The target is an ECF-type RNA polymerase sigma factor from Bacteroidota.

Target sequence: MKVLKLSYNKQKDIDLWTDMKFGDKGAFNQIFEEHVHYLTNYGKTFTADWDLVDDCIQEVFCRIWILRKELKTTDNIRFYLMASFRNELMKSLQKRKKFNLIASWSELDAKAATFDMSAENLMFLENNDGRLSQKIKEIFIKLTSRQKEIIYLKYYNELSFEEISQVMQISKKAVYNALSKAMMTLRKGVSK

Starting minibinder: DDDDDEEDELIMKYIVLYVFHNRFLSLSSNPNEPVAGGLTREEVEEKIEEYKKAIEEYIEKKEQ

Structure prediction before any mutation:
Amino acid sequence: MKVLKLSYNKQKDIDLWTDMKFGDKGAFNQIFEEHVHYLTNYGKTFTADWDLVDDCIQEVFCRIWILRKELKTTDNIRFYLMASFRNELMKSLQKRKKFNLIASWSELDAKAATFDMSAENLMFLENNDGRLSQKIKEIFIKLTSRQKEIIYLKYYNELSFEEISQVMQISKKAVYNALSKAMMTLRKGVSK
Amino acid sequence: DDDDDEEDELIMKYIVLYVFHNRFLSLSSNPNEPVAGGLTREEVEEKIEEYKKAIEEYIEKKEQ
């Protein structure tokens, strides 16, 4: 059954990445075109500043091209890009937060670096979807930011527990425990 | 166990399509472009309804 399955082939990724490392601009452009939408969507979960998201994506790809000969071989380009982008975006958001601490501090600044799928961000899903859809939406909104991000990375981006652990810089056990708790919450709410 | 894993998979498939994919579709400047996994908007909507029905059937079966 294929639902939101990314086109992934380990050998294709190795070959494409290797071609890019040796200067193939076509390979580099293909990597960009195949992944830019997933990075954009991920960045938009953290901030409404879409220019910042775009700048971070550009910075990641510029750095990859400049340093290409020094990069390790990878068999999972999606994972590499998600990790690199999250790091770049978090750094940029933290720099903004640190700057605001010099001038002033607010609760909105404190939330800028968290995965945000709040009710405000889900307002576009409001319609008459039936009772099950409403239940799941209401329960999902109550999940923690960490739980929401893990579900997104695991099921929307199809990352492994090991890959999620590395992208989010938390232990595999923490990933598993957060996902397990989220599933219990969702299952319980759906059954009632 | 296996029944729990099956329900978890259905719930996650629904969440992936209903919550995340529709959120990102609402932000797209080009509604005709394929989004996640190369699926069109129509294909995503068909899958959302498919998984919704599967979850509802699972719940009804469990209540018997």

All structures and changes in binding described here are computed predictions, and none has been checked by experiment.

## Position 20

The first mutant changes phenylalanine 20 to arginine in the binder's first helix. The predicted effect is negative, and the starting design remains the incumbent, the best so far. Phe20 nestles among the target's Phe115, Met117, Phe140, Ile151, Tyr152 and Tyr156. Such hydrophobic surroundings probably accommodate a charge poorly, although the mutant cannot be placed reliably enough to describe the arginine's contacts.

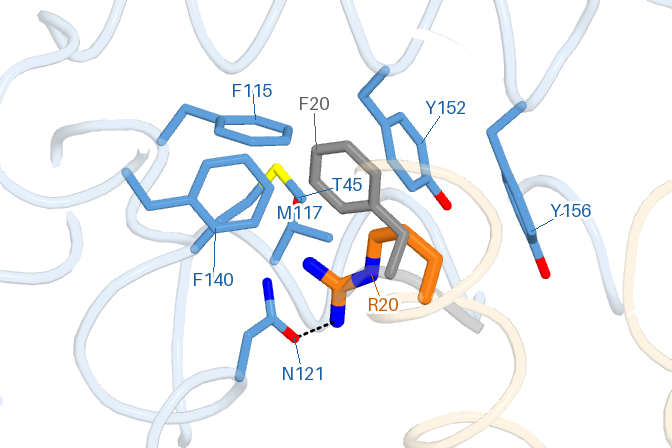
Phenylalanine 20 (gray) to arginine (orange), with target residues in blue, including Phe115, Phe140 and Tyr152. Here and below, any dashes link polar atoms that lie close in one sampled model; only those that persist from model to model count as bonds in the text.

## Position 8

Changing aspartate 8 to glutamate in helix 1 leaves the modelled interaction about as strong, so aspartate stays. Both acids touch the target's Met183 and form a salt bridge with its Arg187. The longer glutamate also rests against Arg187, to no evident benefit.

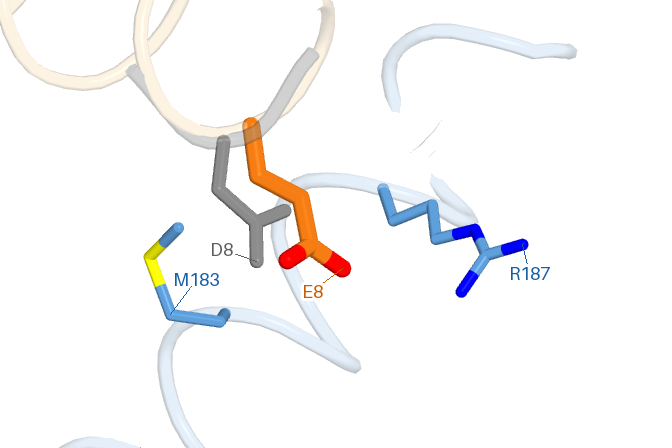
Aspartate 8 to glutamate, with target Met183 and Arg187.

## Positions 8, 19 and 56

This mutant combines aspartate 8 to tyrosine, valine 19 to methionine and, in helix 2, glutamate 56 to methionine. It scores level with the incumbent and is set aside. Tyr8 trades the salt bridge for packing against target Leu186, Arg187 and Val190. Met19 keeps target Phe140 and exchanges Leu122 for Ile136, while Met56 stays on target Leu132. The binder shifts, and its Asp5 now pairs with Arg187, perhaps compensating for the lost bridge.

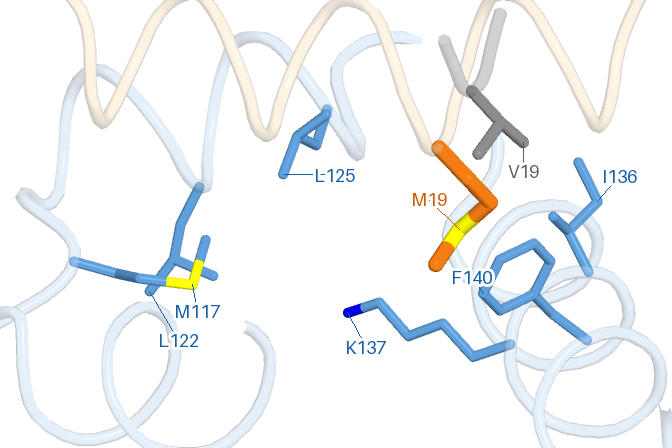
Valine 19 to methionine, with target Leu122, Ile136 and Phe140.

## Position 33

With glutamate 33 changed to serine in the binder's loop, the modelled interface improves greatly, and this mutant becomes the incumbent. Glu33 only grazes target His37, and Ser33 has no lasting partner, so local contacts do not explain the gain. It may come from repositioning of the binder, whose Asp8 and Met12 now pack against target Arg187 while its Lys13 reaches target Tyr155.

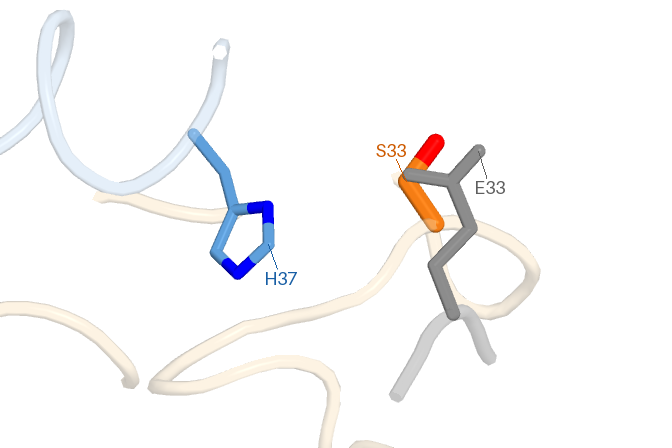
Glutamate 33 to serine, with target His37.

## Positions 11, 23 and 33

Next come isoleucine 11 to leucine, arginine 23 to tyrosine and serine 33 to alanine. The mutant scores above the incumbent, and all three mutations are carried forward. In helix 1, Leu11 meets target Leu186, where the preceding design's Ile11 has no stable contact. Tyr23 gives up arginine's hydrogen bond to the backbone of target Lys44, but keeps Phe124 and adds Thr45 and Met117. Ala33 remains unengaged. Broader nonpolar packing is a plausible cause, though no single mutation can be credited.

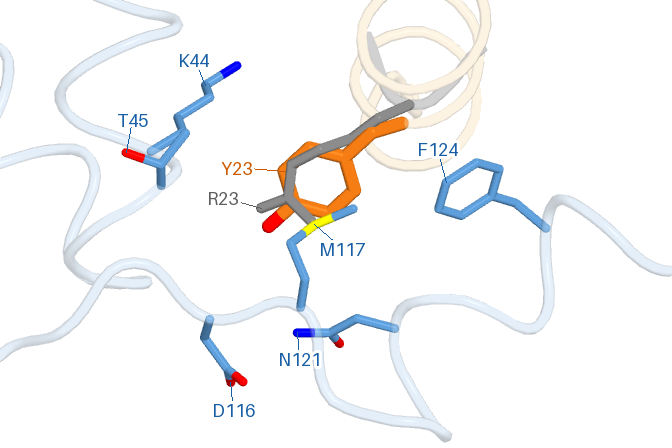
Arginine 23 to tyrosine, with target Lys44, Thr45, Met117 and Phe124.

## Position 17

Mutating leucine 17 to histidine has a neutral predicted effect, and leucine is retained. Either side chain lies against target Tyr156, suggesting that this helix 1 site tolerates some polarity.

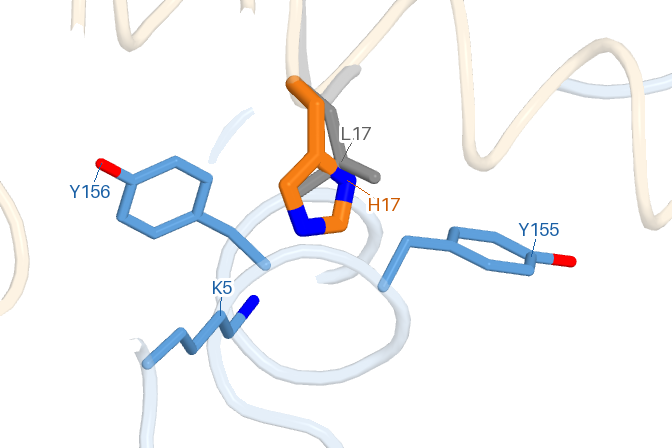
Leucine 17 to histidine, with target Lys5, Tyr155 and Tyr156.

## Position 7

When glutamate 7 changes to phenylalanine, the modelled interaction gets weaker and the incumbent stands. Glu7, early in helix 1, has no regular partner, whereas the ring reaches target Arg187 and Val190. However, the binder moves, losing the salt bridge from its Asp5 to Arg187 and the hydrogen bond from its Glu9 to target Tyr155. These polar losses may outweigh the new packing.

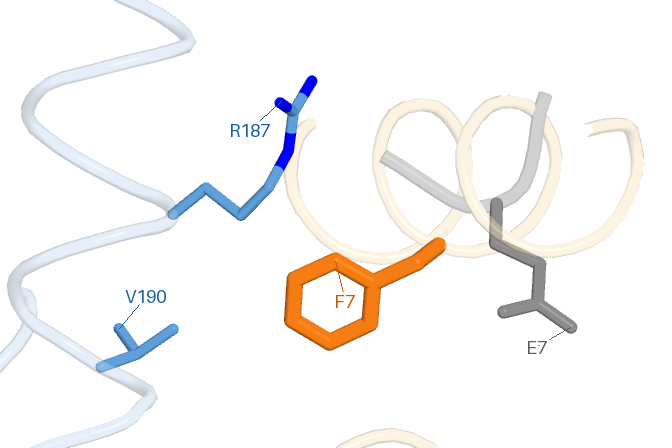
Glutamate 7 to phenylalanine, with target Arg187 and Val190.

## Positions 13, 22 and 35

Lysine 13 to asparagine is combined with asparagine 22 to glycine and valine 35 to leucine. The modelled interface deteriorates sharply, and the mutant is discarded. Residue 13 leaves target Tyr155 for Val3 and the backbone of Met1. Gly22 loses asparagine's packing with target Phe124 and hydrogen bond to Asn128, while loop residue 35 stays peripheral. The binder shifts, again breaking the polar links of its Asp5 and Glu9. Glycine may also destabilize helix 1, but the causes cannot be separated.

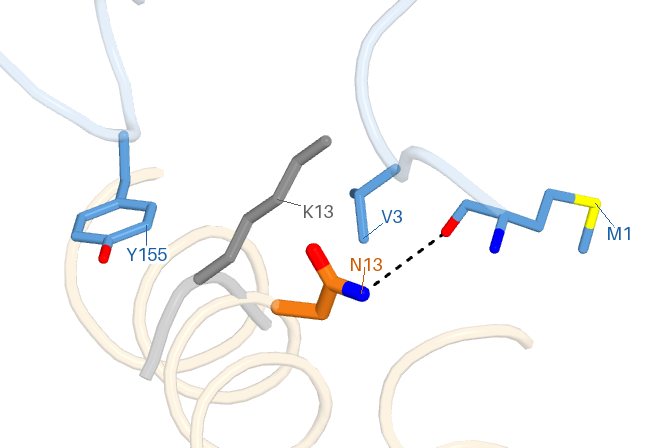
Lysine 13 to asparagine, with target Met1, Val3 and Tyr155.

## Position 55

The mutation of isoleucine 55 to tryptophan in helix 2 scores far below the incumbent and is dropped. Isoleucine touches only target Leu132, while tryptophan also reaches Lys135, Ile136 and Val190. The contacts alone do not account for the decline, though the bulky ring may fit with strain.

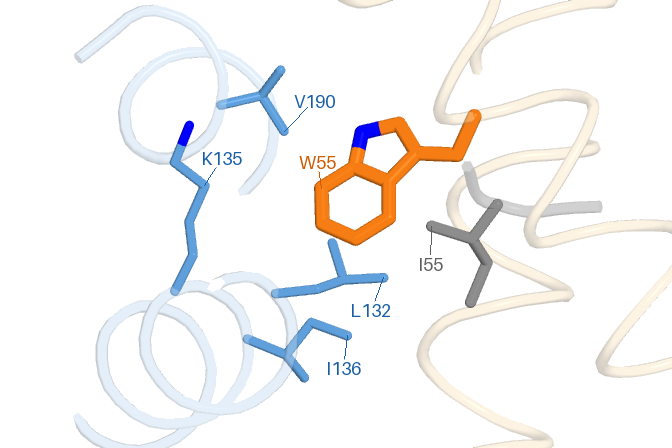
Isoleucine 55 to tryptophan, with target Leu132, Lys135, Ile136 and Val190.

## Position 22

Changing asparagine 22 to tyrosine makes little predicted difference and is not adopted. Tyrosine preserves both the contact with target Phe124 and the hydrogen bond to Asn128, so the two side chains appear to do the same job.

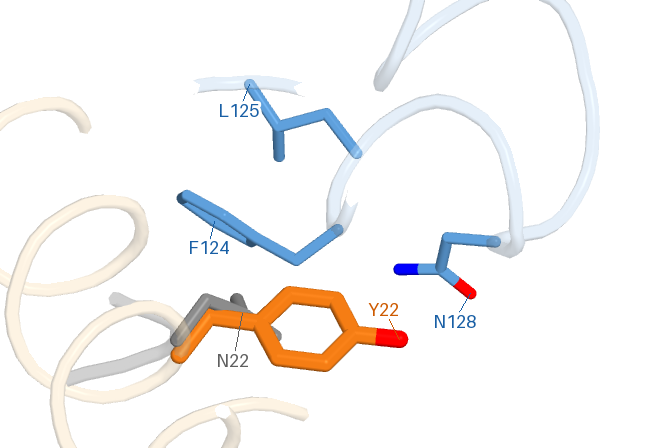
Asparagine 22 to tyrosine, with target Phe124, Leu125 and Asn128.

## Position 43

In helix 2, glutamate 43 to lysine leaves the modelled interaction essentially unchanged, and the incumbent holds. Glutamate merely brushes target Lys2 and lysine finds no consistent partner, which probably explains why reversing the charge matters so little.

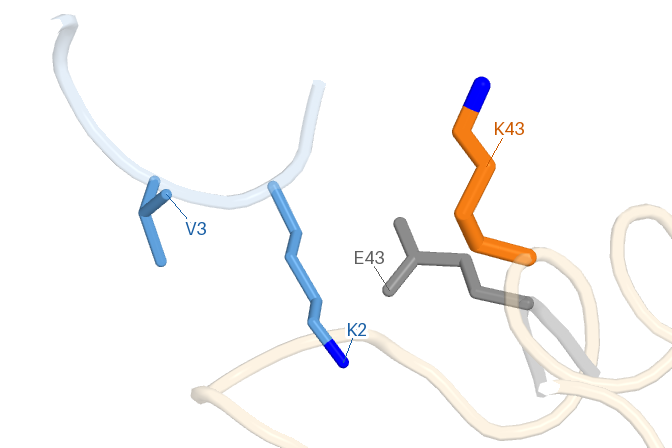
Glutamate 43 to lysine, with target Lys2 and Val3.

## Position 13

A mutant carrying lysine 13 to alanine scores alongside the incumbent without replacing it. Alanine still touches target Tyr155, so lysine's length and charge seem dispensable here.

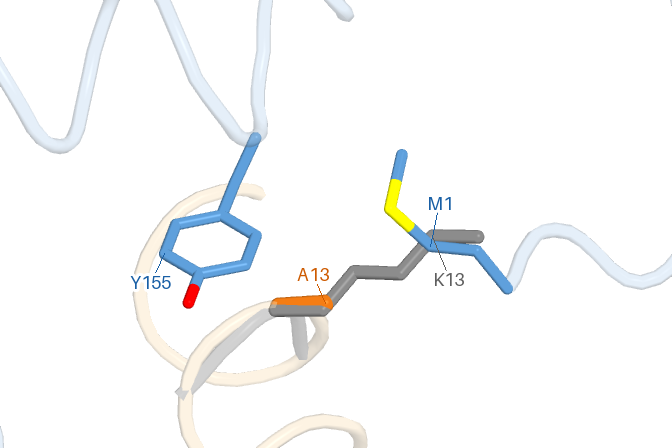
Lysine 13 to alanine, with target Met1 and Tyr155.

## Position 27

For leucine 27 to glutamate, late in helix 1, the predicted effect is neutral, and leucine stays. The contact moves from target Lys44 to Trp50, and the new acid forms no salt bridge with that lysine.

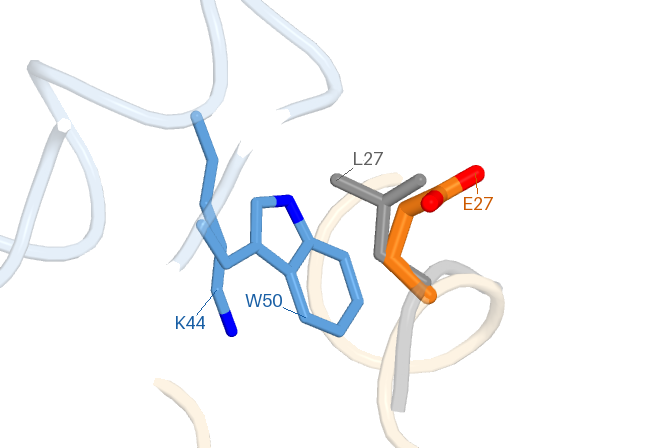
Leucine 27 to glutamate, with target Lys44 and Trp50.

## Positions 11, 19 and 24

Helix 1 now receives leucine 11 to isoleucine, valine 19 to leucine and phenylalanine 24 to tryptophan. The modelled interaction gets much weaker, and none is kept. Ile11 nearly loses target Leu186, while Leu19 adds target Ile136 to Phe140. Trp24 gains a hydrogen bond to target Tyr156 but loses Thr45. All three remain hydrophobic, so altered shape is a likely cause, although the responsible position is unknown.

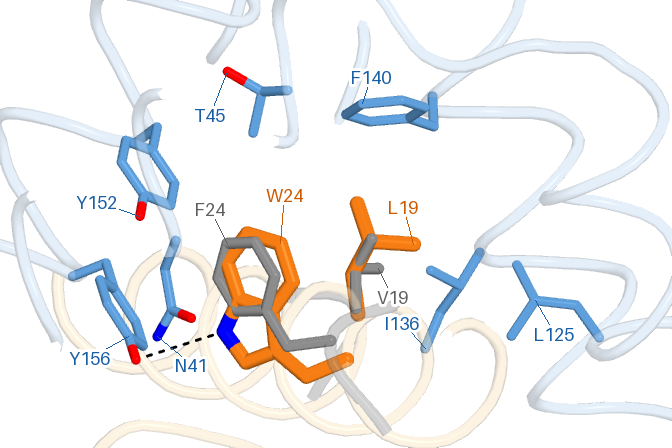
Phenylalanine 24 to tryptophan and valine 19 to leucine, with target Thr45, Ile136, Phe140 and Tyr156.

## Positions 5, 21 and 35

Together, aspartate 5 to glutamate, histidine 21 to asparagine and valine 35 to glycine score about even with the incumbent, which remains. Residue 5 loses its salt bridge to target Arg187, residue 21 almost leaves target Tyr156, and residue 35 loses a faint contact with target Asn41. New packing by the binder's Asp8 and Val16 may offset these losses.

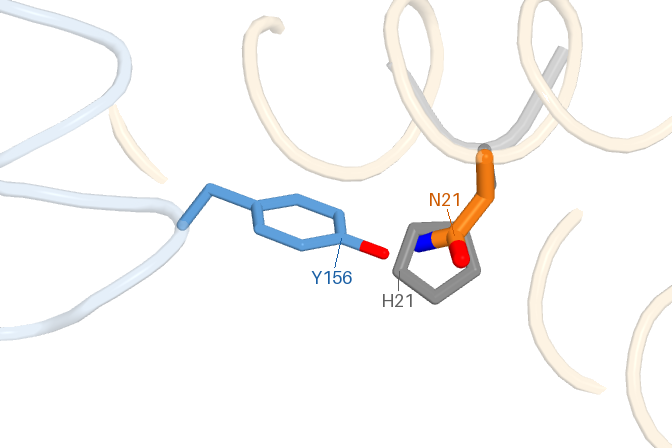
Histidine 21 to asparagine, with target Tyr156.

## Position 47

After lysine 47 is changed to glutamate in helix 2, the modelled interface is no better or worse, so lysine is retained. Lys47 has no persistent target contact, and glutamate only skims target Lys2, apparently too loosely for the opposite charges to help.

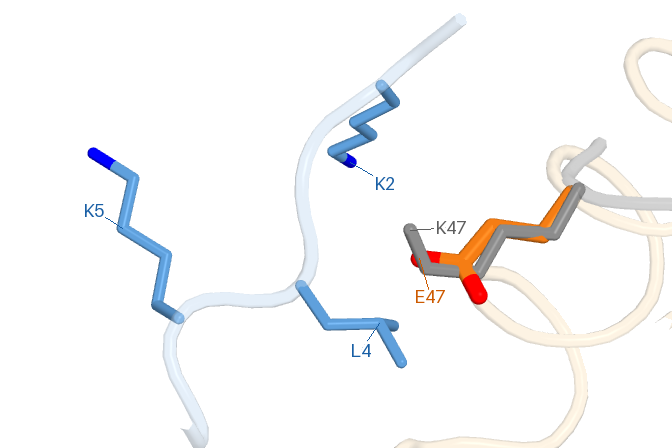
Lysine 47 to glutamate, with target Lys2, Leu4 and Lys5.

## Positions 23, 34 and 36

This mutant joins tyrosine 23 to phenylalanine with two loop mutations, proline 34 to glutamate and alanine 36 to glycine. The predicted effect is negligible, and the incumbent stands. Phe23 keeps target Thr45, Met117 and Phe124, suggesting that the ring matters more than the hydroxyl. The loop loses its contact with target His37 and its slight ones with Asn41 and Tyr156.

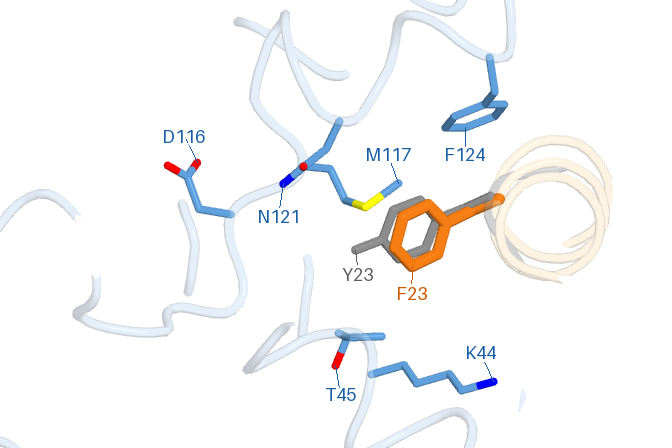
Tyrosine 23 to phenylalanine, with target Thr45, Met117 and Phe124.

## What the target asks of a binder

The best design scores far above the start and has a confidently predicted interface. It carries isoleucine 11 to leucine, arginine 23 to tyrosine and glutamate 33 to alanine.

Final sequence: DDDDDEEDELLMKYIVLYVFHNYFLSLSSNPNAPVAGGLTREEVEEKIEEYKKAIEEYIEKKEQ

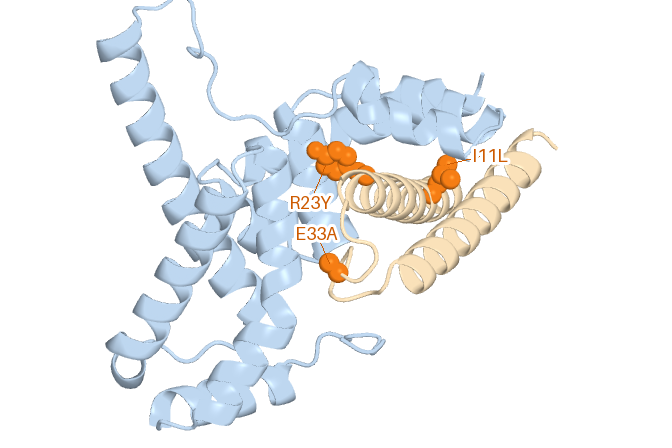
The final complex, with the target pale blue, the binder pale orange and side chains that differ from the start as orange spheres.

The predictions favor a binder whose first helix presents a long hydrophobic face. Its Leu11, Met12, Ile15, Val16 and Val19 supply nonaromatic packing across target Phe140, Ile151, Tyr155 and Leu186. Aromatic rings at binder positions 20, 23 and 24 cover the surface around target Thr45, Met117, Phe124, Tyr152 and Tyr156. Polar contacts border this face: acids at binder positions 5 and 8 meet target Arg187, Glu9 bonds to target Tyr155, and asparagine or tyrosine at 22 bonds to target Asn128. At loop position 33, the models prefer a small neutral residue to glutamate.

Binder positions 13, 17, 27, 43 and 47 tolerate the single mutations tried. The predictions disfavor arginine at 20, phenylalanine at 7 and tryptophan at 55, even though the latter two add contacts. They also argue against combining Asn13, Gly22 and Leu35, or Ile11, Leu19 and Trp24, in the binder.